Student: A leucine on a helix, with charged residues close by, marks this site on an Smr domain-containing protein from unclassified Ferrovum.

The target sequence is: MPTAHTSYIKIDLERGQPTVEEAIDFFEGYLIRAEELKVRALLVLHGYGSSGQGGYIRRRFRELLLTNEWANRVNEYIFGEECKHLTGLKLSALLRKELNKERFINNPGCTLLLLKHIELRF

The starting binder is a nanobody: EVQLVESGGGLVQPGGSLRLSCAASGGDADTYRVGWFRQAPGKEREFVAAIVSLADTTAYADSVKGRFTISADNSKNTAYLQMNSLKPEDTAVYYCAKIEGGRLTDWGQGTLVTVSS

Computed backbone of the complex, before any changes:
Amino acid sequence: MPTAHTSYIKIDLERGQPTVEEAIDFFEGYLIRAEELKVRALLVLHGYGSSGQGGYIRRRFRELLLTNEWANRVNEYIFGEECKHLTGLKLSALLRKELNKERFINNPGCTLLLLKHIELRF
Amino acid sequence: EVQLVESGGGLVQPGGSLRLSCAASGGDADTYRVGWFRQAPGKEREFVAAIVSLADTTAYADSVKGRFTISADNSKNTAYLQMNSLKPEDTAVYYCAKIEGGRLTDWGQGTLVTVSS
């Protein structure tokens, strides 16, 4: 029951040893769920390729981000290896703590998504 | 404000090669995240290639895989698209843009590539 503005979802795309297509389908389900729950961030763990999948999930997932497959829902994505520090990012304290726990900084095995904010007006 | 300028387009025979450049200038200009797109007459603009150089990550449209190579020289604030084995279907205006999360910004003016015998 997190507040929509400060909560995140952590997603492990390698859990259960899925195929690439299964991993992408799983991610898309969470993207819809995040919108329904008004979650503003997804921390995606997709691995780097050393754990037996050859990096195919990581490669396909990031390829889809680069081709703007989800541009209508994703405001920004940050690859772990691009992130040198968390200073300047507008993140909740809870998410900052989780990013530290997952060792997000300089980590090619994860990607942070900041989602578009959708509000219903009455 | 960042400005992107494409260059290197022209007329080329099928099977030929061209190298496009996307030079970034202004403000805090960089080419860390750049995409190439193209638009043929009467068609929608389509993705061609993208690079995130700090993540050593590239992506290509299926129609150009194996023929096109995207690269960047960040010391020159310039991204490149090497286009080999060109086909008439590659005829289009080619654009580069900065990739900022899920958005494409700072579009260049475009450079025309014509592949014709």

Numbering runs sequentially along each chain, without an antibody scheme. How does the binder sit?

Tutor: Every structure and binding outcome here is a computer prediction, with nothing measured. The binder's CDR2 covers that leucine, target L66, and the strand residue F79. Its CDR1 residue R33 reaches target Y77 and E82, while CDR3 runs beside target N75 and Y77. We compare each candidate with the reference, the best design so far.

Student: First comes R to I at position 103 in CDR3, where the arginine has no steady target contact. Is this variant predicted to bind worse?

Tutor: Yes, worse, and it has no reliable pose. The starting contacts don't explain why.

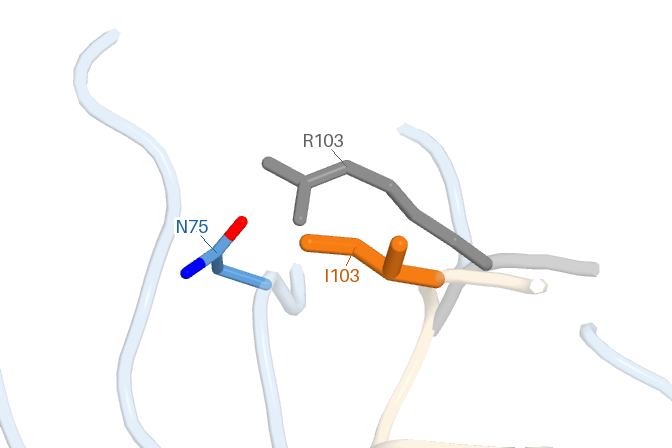
R to I at position 103 near target N75, with the old side chain gray, the new one orange and target residues blue. In every panel, a dashed line is a polar contact in that particular model; the text follows the consensus of the predictions, so the two can differ.

Student: Next are L to V at position 54, I to L at 99 and G to T at 101. L54 grazes target E81 and E82, I99 grazes target L66 and Y77, and G101's backbone hydrogen-bonds to Y77. Is the predicted binder better or worse?

Tutor: Neither; it stays comparable. V54 rests against both glutamates, L99 has no steady partner, and T101 lies against target E76 instead of bonding to Y77. Gains and losses may cancel, and the reference stands.

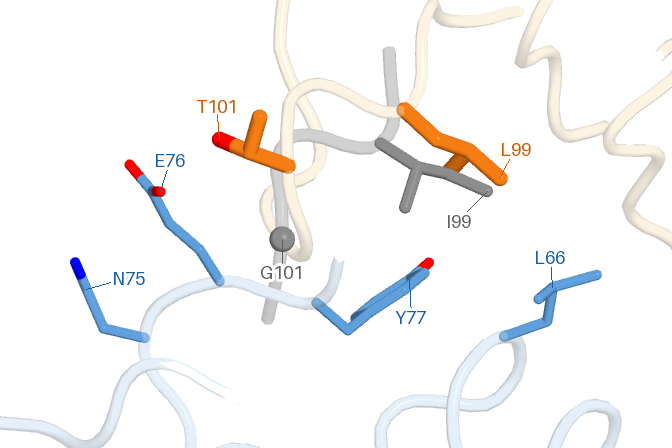
G to T at position 101 and I to L at 99, with target L66, N75, E76 and Y77.

Student: Does Y to N at position 32, a CDR1 site without steady contact, compromise predicted recognition?

Tutor: No, recognition improves. N32 hydrogen-bonds to target E82, and an amide donor suits a carboxylate, which may explain the gain. This becomes the reference.

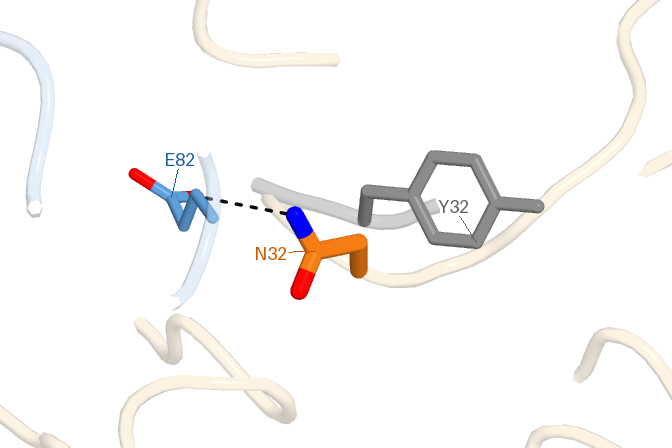
Y to N at position 32, with target E82.

Student: Now V to I at position 52, T to S at 57 and T to A at 58, all in CDR2. V52 sits against target L66, F79 and E82; T57 touches L66, and T58 just brushes it. Is binding expected to be worse?

Tutor: Yes, far worse, with no dependable pose. The larger isoleucine might crowd its neighbours, but the three mutations can't be separated.

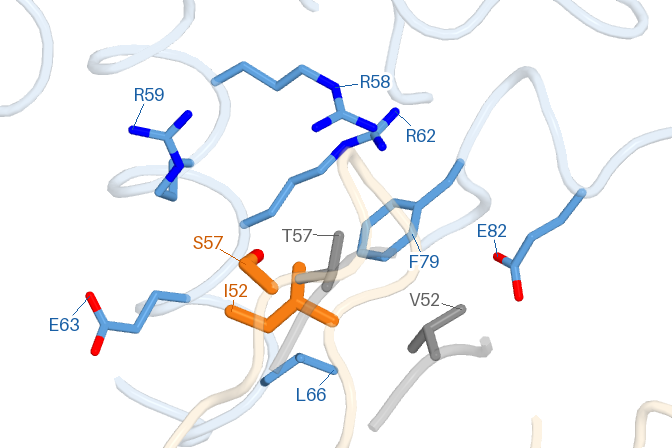
V to I at position 52 and T to S at 57, overlaid on the earlier pose near target L66, F79 and E82.

Student: L54 only skims target E81 and E82. Does L to Y at position 54 make a better or worse binder?

Tutor: A much worse one, by prediction, and its placement is uncertain. Valine was tolerated here alongside other mutations, so the long aromatic ring may be too bulky.

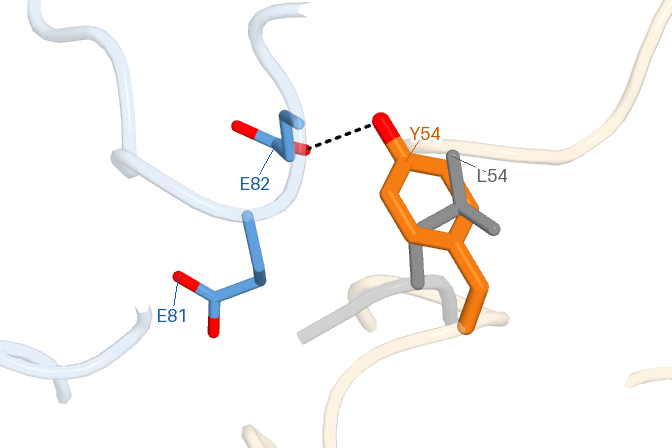
L to Y at position 54, with target E81 and E82.

Student: A59 lies against target E63 and L66. Does A to V at position 59 compromise recognition?

Tutor: Yes, predicted recognition falls sharply, and no convincing pose emerges. The alanine probably sits too close to the helix to leave room for branching.

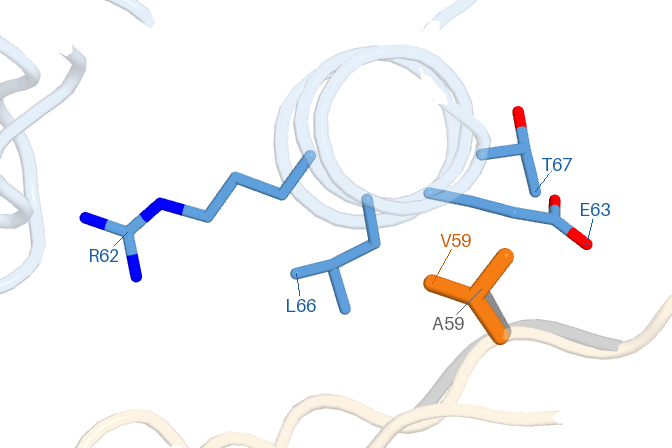
A to V at position 59, overlaid on the earlier pose near target E63 and L66.

Student: Take V to Y at position 52 alone, replacing the valine against target L66, F79 and E82. Will it bind worse?

Tutor: Yes, far worse in the prediction, with no trustworthy pose. Valine seems to fill a space too small for a ring.

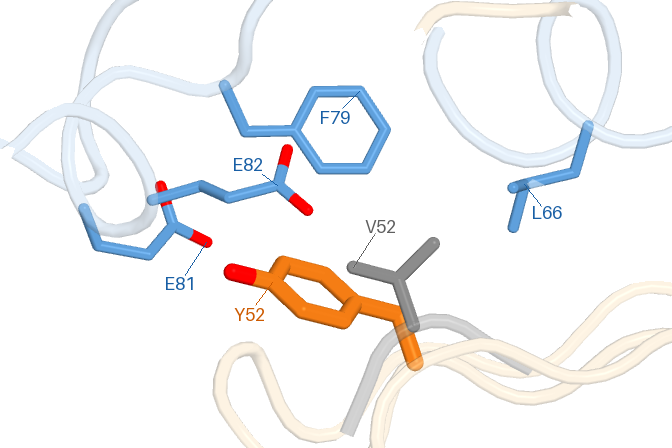
V to Y at position 52, with target L66, F79, E81 and E82.

Student: Next are N to T at position 32, A to F at 55 and T to I at 57. N32 bonds to target E82, and T57 touches target L66. A55 rests on target F79 and E81, its backbone hydrogen-bonded to target R58. Better or worse?

Tutor: Much worse, as modelled, and the pose is unresolved. Added bulk in CDR2 or loss of the N32 bond could each contribute.

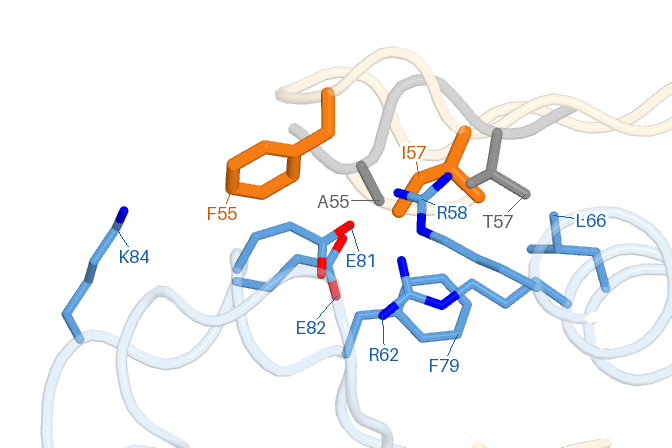
A to F at position 55 and T to I at 57, with target R58, L66, F79 and E81.

Student: Does V to F at position 52, again facing target L66, F79 and E82, compromise recognition?

Tutor: Yes, severely, the prediction says, leaving no reliable pose. Phenylalanine lacks tyrosine's hydroxyl, so size looks like their shared problem.

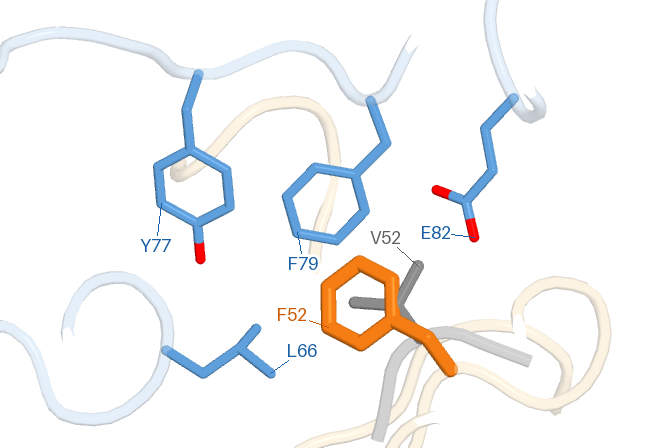
V to F at position 52, with target L66, Y77, F79 and E82.

Student: What about A to I at position 55, where alanine meets target R58, F79 and E81? Is binding expected to be worse?

Tutor: Yes, far worse, without a settled pose. A larger side chain may push the loop away, disturbing both its packing and its backbone bond.

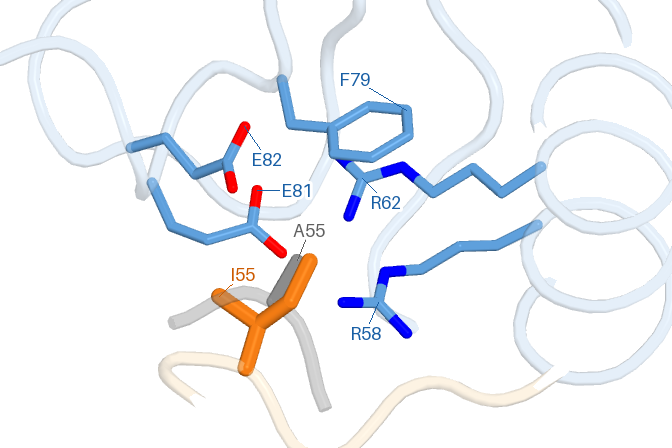
A to I at position 55, with target R58, F79 and E81.

Student: G102 in CDR3 shares a backbone-to-backbone hydrogen bond with target N75. Does G to P at position 102 make a better or worse binder?

Tutor: A far better one, by prediction. P102 nestles against target A71 and N75, and its backbone bonds to target N68. Binder R103 gains a hydrogen bond to N75's backbone and a salt bridge with target E76. Proline restricts the backbone, so it plausibly holds the loop in a shape that fits. This is the new reference.

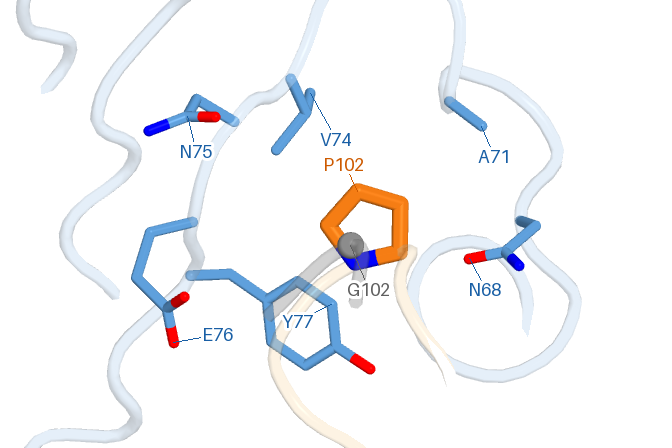
G to P at position 102, with target N68, A71, N75 and E76.

Student: A50 touches target L66. Does A to W at position 50 compromise recognition?

Tutor: Yes, predicted recognition drops steeply, with no credible pose. L66 is already closely surrounded, probably leaving no room for tryptophan.

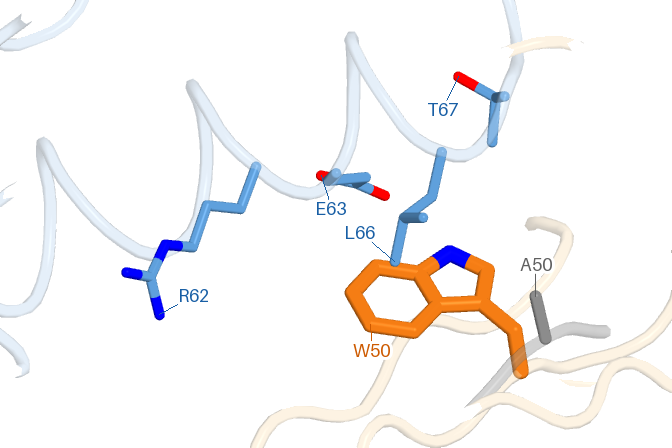
A to W at position 50, with target R62, E63, L66 and T67.

Student: With A to Y at position 55, replacing the alanine beside target R58, F79 and E81, is predicted binding worse?

Tutor: Yes, far worse, and the pose is uncertain. As with isoleucine, and possibly phenylalanine, crowding is the likely cause.

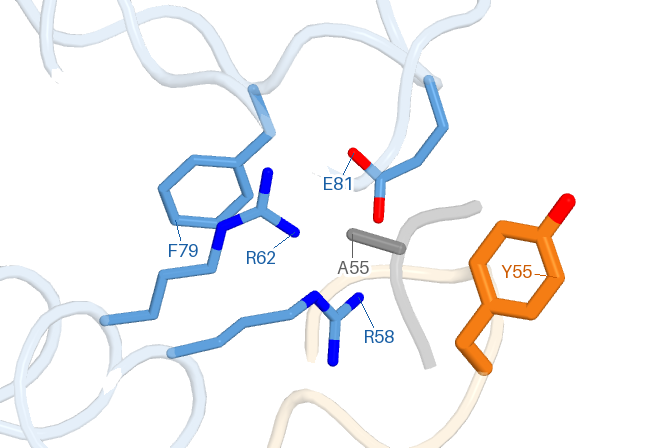
A to Y at position 55, overlaid on the earlier pose near target R58, F79 and E81.

Student: Now T to I at position 58, I to Y at 99 and G to A at 101. All three have only glancing contacts: T58 with target E63 and L66, I99 with target Y77, and G101 with target N68 and N75 through Y77. Better or worse?

Tutor: Worse, as computed. Y99 lies against L66 and hydrogen-bonds to its backbone and to N68, A101 meets Y77, and I58 still brushes L66. Binder P102 gains target V74 but loses its N68 bond, and binder R103 loses its salt bridge. The new contacts may come at the expense of better ones, though no single mutation can be blamed.

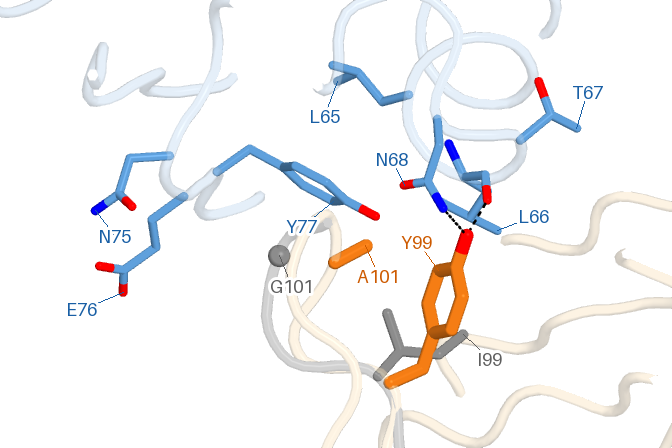
G to A at position 101 and I to Y at 99, with target L66, N68 and Y77.

Student: R103 now hydrogen-bonds to target N75 and pairs with target E76. Does R to L at position 103 compromise recognition?

Tutor: Yes, predicted recognition is compromised. L103 finds no steady partner, and its side chain offers neither charge nor hydrogen bonds. That may explain this loss, though isoleucine also fared worse before those contacts existed.

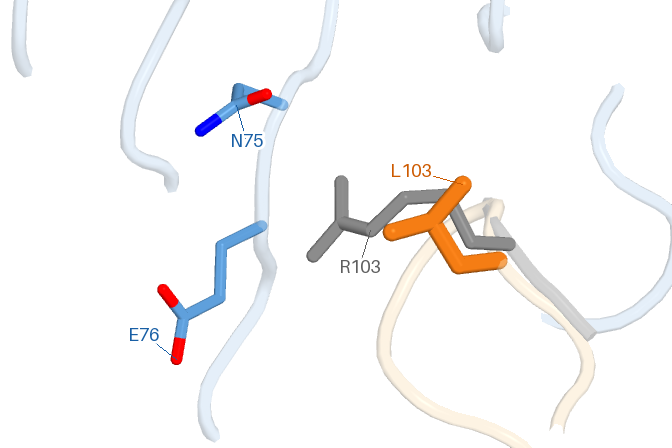
R to L at position 103, with target N75 and E76.

Student: R33 lies against target Y77, bonds to its backbone and forms a salt bridge with target E82. Is R to D at position 33 expected to bind worse?

Tutor: Yes, far worse, with no dependable pose. Aspartate is probably too short to reach Y77, and its charge would repel E82.

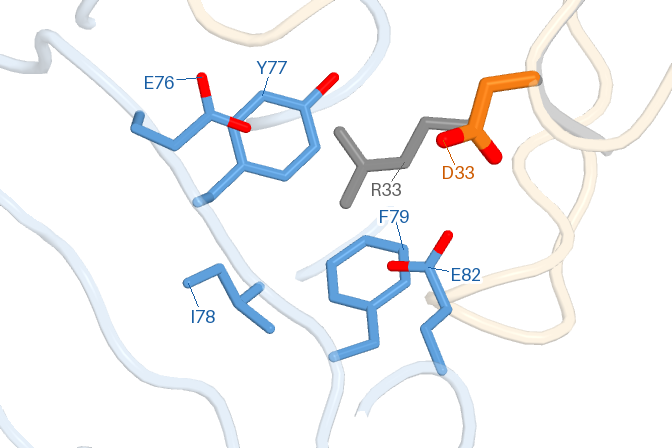
R to D at position 33, overlaid on the earlier pose near target Y77 and E82.

Student: Next are T to S at position 57, E to L at 100 and T to Y at 105. T57 now just grazes target R58, R62 and L66, E100 grazes target E76, and T105 has no steady contact. Better or worse?

Tutor: Better, by prediction, and all three carry forward. S57 meets target F79, Y105 hydrogen-bonds to target N68, and L100 has no steady partner. Binder P102 adds target V74 and Y77, while R103 gives up its N75 bonds and takes over the backbone bond to N68 from P102. Tyrosine's reach may help, as may removing a negative charge near E76, but this candidate can't apportion credit.

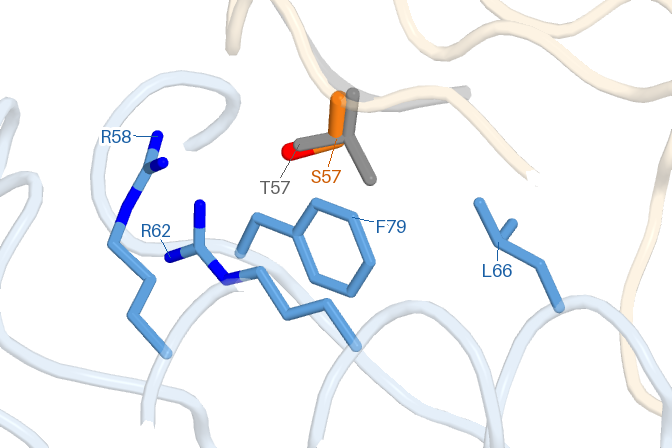
T to S at position 57, with target R58, R62, L66 and F79.

Student: Does Y to T at position 105, replacing that partner of target N68, compromise recognition?

Tutor: Yes, predicted recognition weakens. T105 has no steady contact, binder P102 leaves target Y77, and binder R103 returns from N68 to target N75. This isolates a contribution from Y105, which probably both reaches N68 and supports the loop's arrangement.

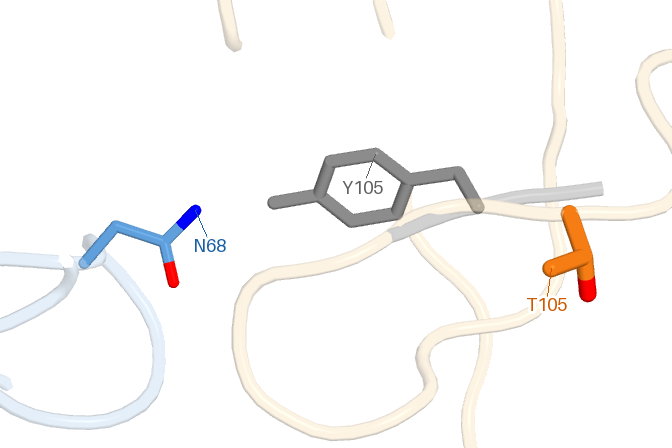
Y to T at position 105, with target N68.

Student: N32 hydrogen-bonds to target E82. With N to Y at position 32, is predicted binding worse?

Tutor: No, about equal, so the reference keeps N32. Y32 has no steady contact, while binder R103 gains a hydrogen bond to target N72. The E82 bond seems to matter less with the remodelled CDR3.

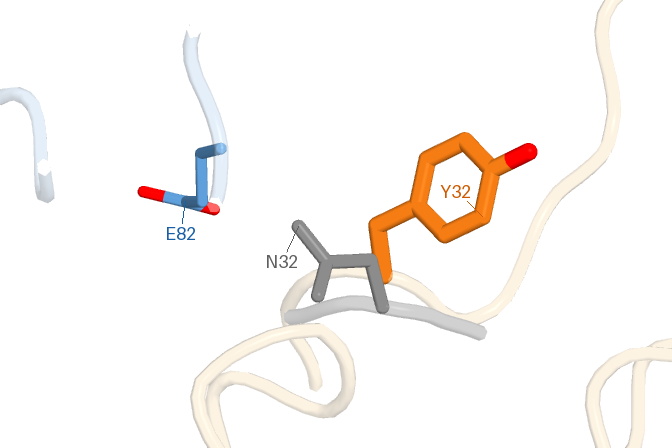
N to Y at position 32, with target E82.

Student: Which design is best overall?

Tutor: The one carrying N32, S57, L100, P102 and Y105. It is predicted to bind far better than the start, with a confidently modelled interface.

Its sequence is: EVQLVESGGGLVQPGGSLRLSCAASGGDADTNRVGWFRQAPGKEREFVAAIVSLADSTAYADSVKGRFTISADNSKNTAYLQMNSLKPEDTAVYYCAKILGPRLYDWGQGTLVTVSS

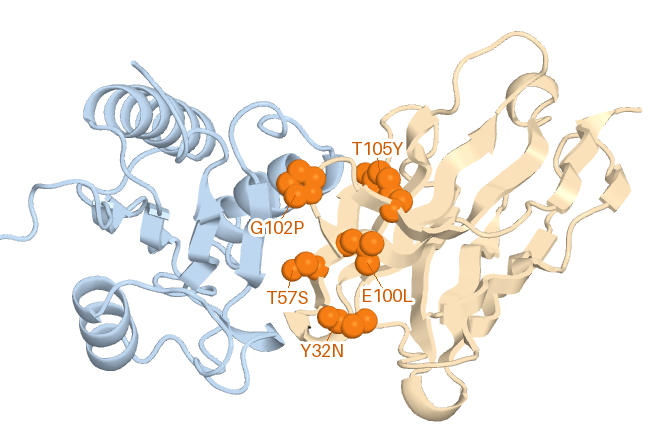
The whole final complex, with the target pale blue, the binder pale orange and side chains that differ from the start as orange spheres.

Student: So what does this target want from a binder?

Tutor: The predictions favor small side chains over target L66 and F79: binder A50, V52, A55 and A59. They favor the long, positive R33 against target Y77 and E82, with N32 a helpful but replaceable hydrogen-bond donor. In CDR3, they favor rigid P102 against target A71, V74, N75 and Y77, arginine at 103, and Y105 reaching target N68. Binder F47 and K65 also meet target T67 and E63, though neither is tested.

They disfavor added bulk at binder positions 50, 52, 54, 55 and 59, aspartate at 33, and aliphatic replacements for R103.